A minibinder for RNA polymerase subunit sigma-24

The binder covers a mostly helical surface of sigma-24, an RNA polymerase subunit from Actinomycetes, where leucines and aromatic rings lie among charged side chains. All structures and binding effects described here are computed, not measured.

Target: MSKDQEFEEFAVLRTPHLYRTAWLLCGDAHRAEDLVQDTLAKVYVRWTRKLGRRLENPAGYAHTALVHTWIDHQRRRSSHERPVGELPEQGTPDGDPSLRLSLAAALDALDPMDRAVLVLRYLDDVSVAEVADRLGVSPGAVRNRSMRALSRIRDVLGTSLPDLLIP

Starting binder: MSKELKELVKLVEKKAKKYLKKFKEDGGNLSDEEISKYAKEMADLVKQYPNKEKAGENIIKMFVEIDPGLADYAIMFLIAAGPYLLL

Computed backbone of the complex, before any changes:
């Protein structure tokens, strides 16, 4: 099996996992798809490197690259765009709030690093120590950011969570 | 509701009540790790069922109905299982 064929099989297997993480980070299907594509392109460059060892943990590498790529996008977006008053455009609002839109809005209220910590810790079940290593922060900072993120999401969702469960 | 879904909801309810008792006995001192572990267990159960979205909705409703103090579990469940339920 060629390296390209092996990568294609890896990408097919991992895209659903990467997309779920990307969706929580971006809150928007199109941005999530773009992020996954950007990430897989970076993984492909590493995968097809002619010199050196085969990538030992490609799933972990891809998820780390996804989060870093997203953080880089947030930094560029922040320095390029003016802050204040900008609301995300909704692609398909319906008459009632949906669980999807409410979760996306709550996550969008988080600082990007807090959101990254939350997603890695709880969707991907990455330990505090490993999140700290991947993101270049202390384990204490990981725990503090997790606590802050949960508190913020609770504030955003807390009064409306029961209403979100009614059809 | 299918028989499998009813059995899932009962299992989750029993586990949630067990954790609620511990939470109240410990004075509300569940760590982030404990919350994450519980939410992950529920998410893993839901992923196994064909009607994932309905199962997820019933689990979230159950958290709210048992005790508002379980809001963190409902939120963590939404994060862990949400993409599987909603995508």
């Amino acid at each position: 099996m060629s390296k390209d064929q092996e990568f294609e099989e890896f990408a097919v297997l991992r895209t659903p996992h990467l997309y779920r993480t990307a969706w929580l980070l971006c809150g928007d299907a199109h941005r999530a798809e773009d992020l996954v594509q950007d990430t897989l392109a970076k993984v492909y460059v590493r995968w097809t490197r002619k010199l050196g060892r085969r990538l030992e943990n490609p799933a972990g590498y891809a998820h780390t690259a996804l989060v870093h790529t997203w953080i880089d996008h947030q930094r560029r977006r922040s320095s390029h765009e003016r802050p204040v008053g900008e609301l995300p455009e909704q692609g398909t609002p319906d008459g009632d709030p949906s669980l999807r839109l409410s979760l996306a809005a709550a996550l969008d209220a988080l600082d990007p690093m807090d959101r990254a910590v939350l997603v890695l810790r709880y969707l991907d079940d990455v330990s505090v120590a490993e999140v700290a290593d991947r993101l270049g922060v202390s384990p204490g900072a990981v725990r503090n950011r997790s606590m802050r993120a949960l508190s913020r999401i609770r504030d955003v969702l807390g009064t409306s969570l029961p209403d979100l469960l009614i059809p | 509701m299918s028989k499998e879904l009813k059995e899932l909801v009962k299992l989750v309810e029993k586990k949630a009540k067990k954790y609620l008792k511990k939470f109240k006995e410990d004075g509300g001192n569940l760590s982030d790790e404990e919350i994450s572990k519980y939410a992950k267990e529920m998410a893993d159960l839901v992923k196994q069922y064909p009607n994932k979205e309905k199962a997820g909705e019933n689990i979230i409703k159950m958290f709210v109905e048992i005790d508002p103090g379980l809001a963190d579990y409902a939120i963590m469940f939404l994060i862990a299982a949400g993409p599987y339920l909603l995508l």

The binder's fourth helix supplies most of the initial contacts. Its I75, L78 and I79 rest against target I153, L103 and L118, respectively, while its D72 forms a salt bridge with target R154. Changes always refer to the binder, and each variant is built on the running best and compared with it.

1. L86P replaces a leucine that lies against target L99 and R100 at the end of helix 4. The change is predicted to weaken binding, and no reliable pose emerges. Proline offers less nonpolar reach and lacks a backbone NH, so it may disturb both the packing and the helix.

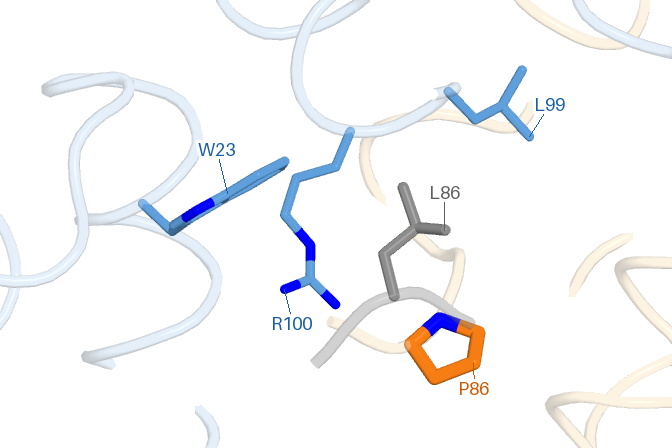
L86P laid onto the earlier pose near target W23, L99 and R100, with the old side chain gray, the new one orange and target residues blue. Here and below, any dashes link polar atoms that lie close in one sampled model; the text counts only contacts that most of the models share.

2. E33D/G56L shortens a helix 2 glutamate that grazes target R121 and replaces a helix 3 glycine with no steady target contact. The modelled interface improves, and both changes are kept. D33 still grazes R121, while L56 meets target L99, and nearby binder residues gain contacts with target L164 and P167. The added nonpolar packing is a plausible cause, though neither change is tested alone.

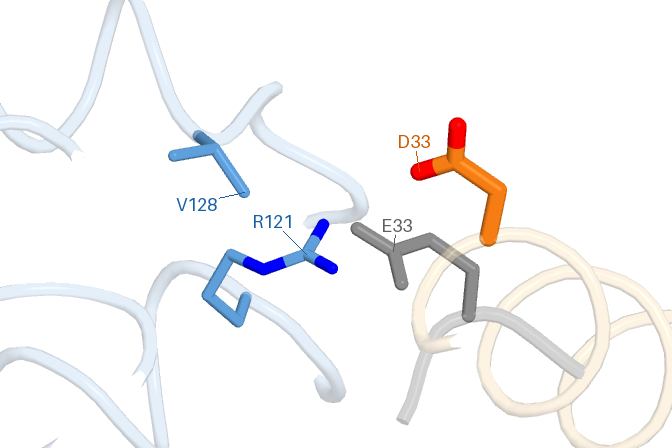
E33D beside target R121 and V128.

3. S36K lengthens a helix 2 serine that sits against target Y122. Binding is predicted to weaken. K36 forms a salt bridge with target D125 but leaves Y122, and binder K61 loses target L164. The new charge pair apparently does not repay the lost packing.

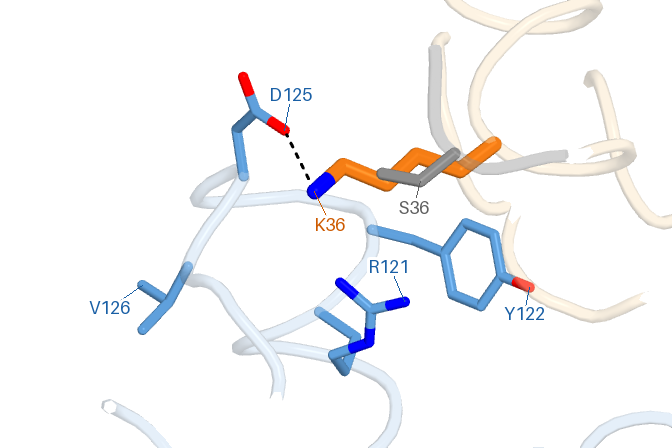
S36K with target R121, Y122, D125 and V126.

4. K61I/L86I alters a helix 3 lysine touching target L164 and the leucine now touching target R100 and L103. The modelled interface deteriorates sharply, leaving no dependable pose. Isoleucine branches close to the backbone and may fit either helical site poorly, but the two effects cannot be separated.

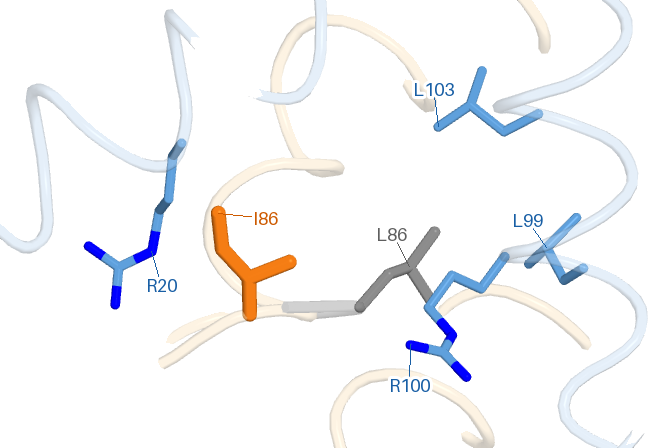
L86I laid onto the earlier pose near target R20, L99, R100 and L103.

5. I60V/L78Y/A80F changes three residues: I60 touches target L164, L78 touches L99 and L103, and A80 brushes Y122 and L123. Predicted binding stays about the same, and the variant is set aside. In a shifted pose, V60 meets target L161 and L165, Y78 hydrogen-bonds to the backbone of L99 and L103, and F80 meets Y122 and L150. Losses elsewhere, including binder V64's contacts with target L165 and P167, may offset these gains.

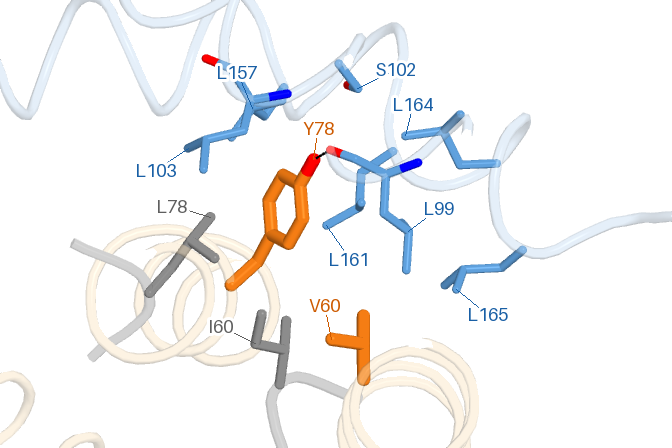
L78Y and I60V among target L99, L103, L157, L161, L164 and L165.

6. D32V/P68F/P83W replaces an aspartate skimming target R121 and R143, a proline against P167, and a proline against R20, L24 and L123. The combination is predicted to impair binding severely, and no pose is trustworthy. Large rings may crowd the sites the prolines fill, although the loss of the aspartate could also matter.

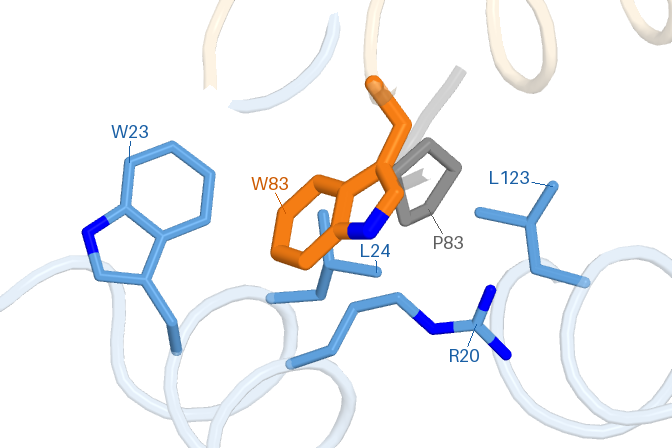
P83W with target R20, W23, L24 and L123.

7. K52N removes a positive charge from a helix 3 position without steady target contact. It is predicted to strengthen binding and joins the running best. N52 makes no steady contact either, but binder D32 gains hydrogen bonds to target Y122 and S146, and binder I35 meets M147, while contacts with L164 and P167 are lost. The benefit appears indirect.

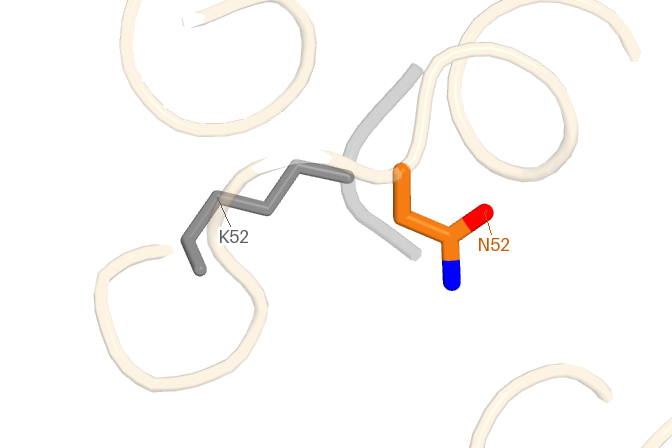
K52N with the old binder laid onto the new pose, and no target residue close enough to draw.

8. L56W/L78Y/Y84E changes the leucine on target L99, a leucine now only grazing L99, L103 and L157, and a tyrosine against R20 and L123. Predicted binding weakens greatly, with no credible pose. Y78 was accommodated in variant 5, so suspicion leans toward the bulk of W56 or the loss of the Y84 ring, though the surrounding sequence differs here.

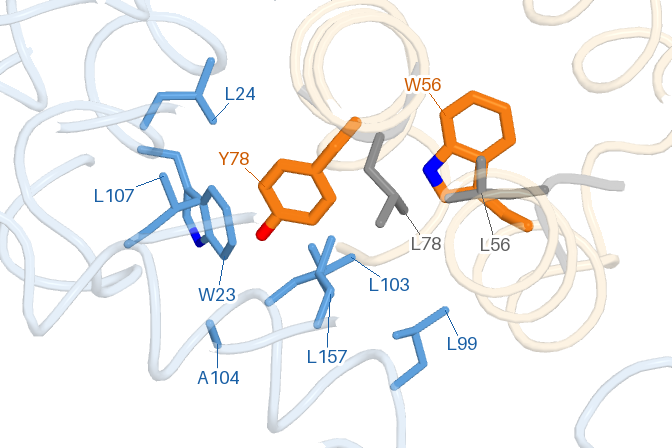
L78Y and L56W near target W23, L24, L99, L103, L107 and L157.

9. E25K/N51D/M62K changes charges in helix 1, a loop and helix 3, at positions that make no steady target contact. The modelled interface improves markedly, and all three are carried forward. The new side chains also lack steady contacts. Elsewhere, binder K18 pairs with target D125, binder Y19 meets Y122, and binder E53 hydrogen-bonds to S98, while binder D32 gives up its polar links. The binder may settle differently, but the contacts do not reveal which change is responsible.

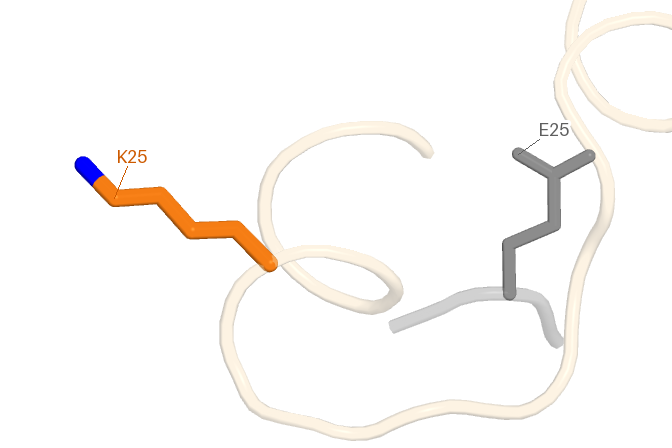
E25K with the old binder laid onto the new pose, and no target residue within drawing range.

10. P83Q replaces the helix 4 proline nestled against target R20, L24 and L123. This is predicted to impair binding. Q83 retains R20 and L123 but loses L24, suggesting that a flexible polar chain fills this largely nonpolar site less well than the compact ring.

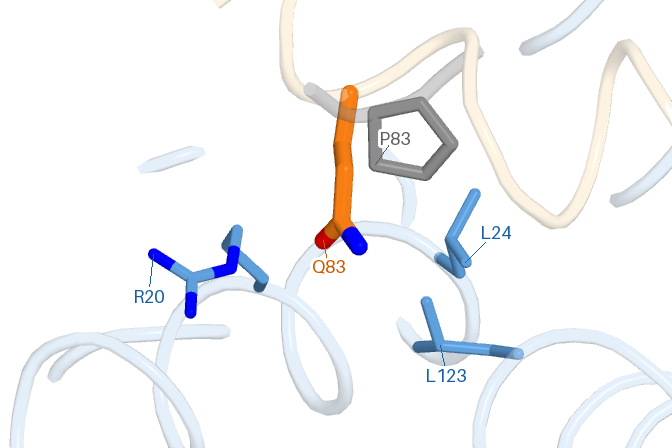
P83Q with target R20, L24 and L123.

11. E57K/M76Q reverses a charge lying on target L99 and makes polar a methionine lying on Y122 and L150. The modelled interface is about as good as before, so the running best stands. K57 keeps L99 and adds L164, and Q76 keeps both partners. Side-chain length may matter more here than charge or polarity.

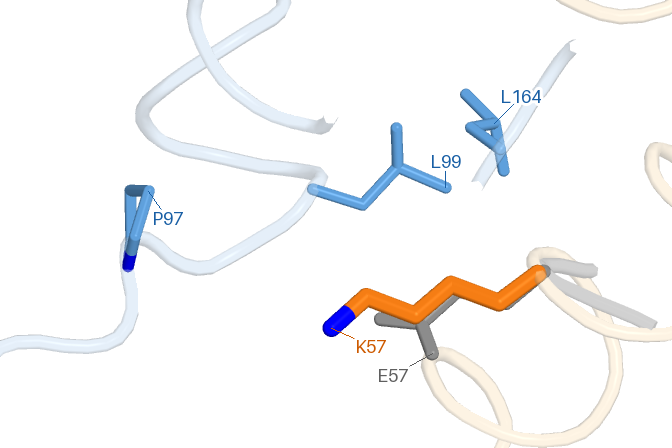
E57K beside target P97, L99 and L164.

12. M76L/P83V/Y84K alters three helix 4 residues: M76 on target Y122 and L150, P83 on R20, L24 and L123, and Y84 on R20. A large loss of binding is predicted. The pose shifts, with L76 keeping only L150 and V83 only L123. K84 leaves R20 and forms a salt bridge with target D125, which binder K18 no longer holds. Thinner packing probably outweighs the new polar links.

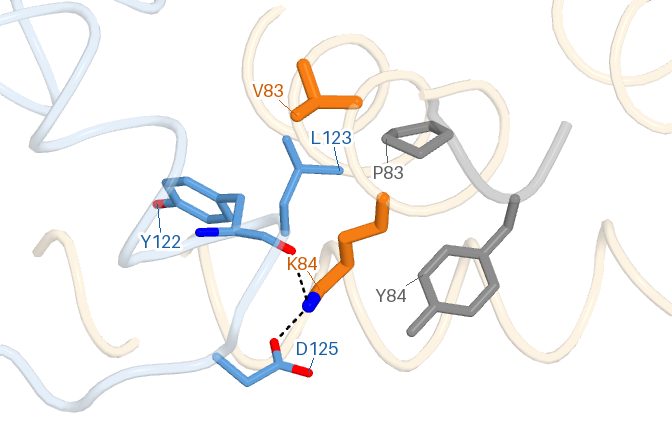
P83V and Y84K near target Y122, L123 and D125, with the old binder laid onto the new pose.

13. Y19D replaces the binder's helix 1 tyrosine, which leans on target Y122. Predicted binding is essentially unchanged, and the change is not kept. D19 has no steady target contact, so this ring contact seems dispensable.

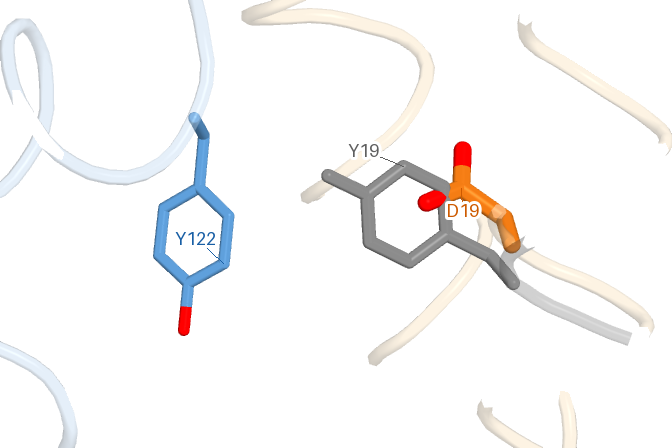
Y19D beside target Y122.

14. K54E/E57F changes a helix 3 lysine without steady target contact and the glutamate on target L99. The pair is predicted to weaken binding drastically, and no convincing pose is found. Position 57 accepted lysine in variant 11, so a rigid ring may fit less well, but the charge reversal at 54 could equally be responsible.

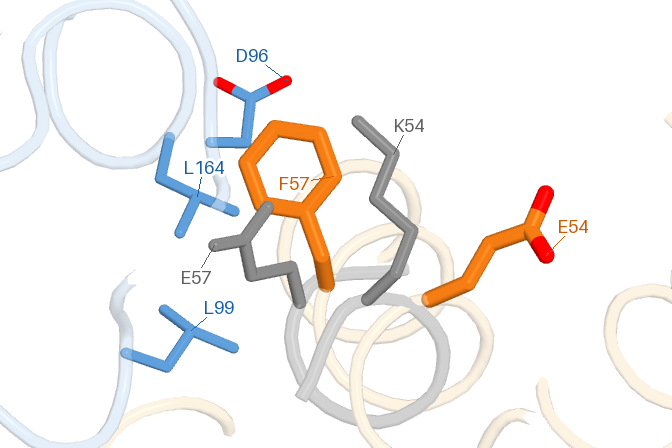
E57F and K54E near target D96, L99 and L164.

15. L87W enlarges the binder's last residue, which touches target Y19, R20 and W23. The modelled interface deteriorates substantially. W87 keeps W23 but trades the other two for L24, R100 and L103, and the binder's links from K18 to D125 and from E53 to S98 break. The larger ring seems to unsettle the binder well beyond its own site.

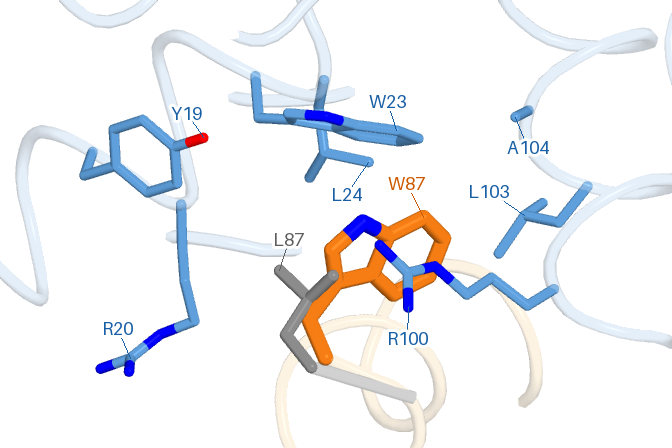
L87W among target Y19, R20, W23, L24, R100 and L103.

The best design overall is variant 9, which carries E25K/E33D/N51D/K52N/G56L/M62K and is predicted to bind much more strongly than the start.

Final binder: MSKELKELVKLVEKKAKKYLKKFKKDGGNLSDDEISKYAKEMADLVKQYPDNEKALENIIKKFVEIDPGLADYAIMFLIAAGPYLLL

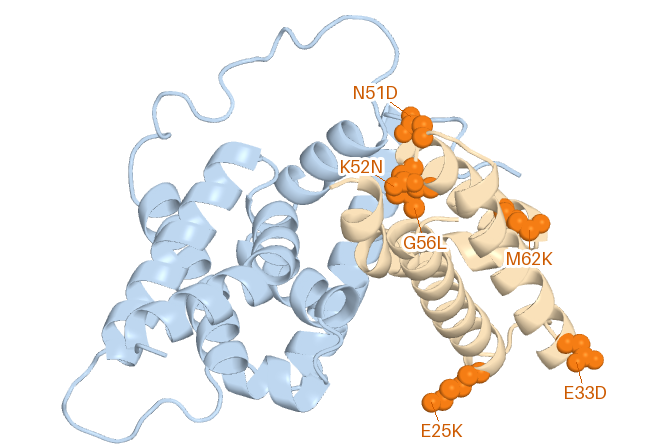
The final complex, with the target pale blue, the binder pale orange and side chains that differ from the start as orange spheres.

The predictions favor a nonpolar face on binder helix 4, with I75, L78 and I79 covering target L150, I153, L99, L103 and L118. At its end they favor compact P83 against target L24 and L123, and leucines at 86 and 87 against target R100 and W23. Binder position 76 appears to accept methionine or glutamine, and Y84 covers target R20. Helix 3 adds aliphatic contacts, from L56 to target L99 and from I60 and V64 to L164, L165 and P167.

Polar links complete the modelled interface, joining binder D72, K18 and E53 to target R154, D125 and S98, and charges away from the contact surface are also worth varying. The predictions argue against proline at 86, glutamine at 83, tryptophan at 87, and a lysine at 36 that gains a salt bridge at the expense of packing.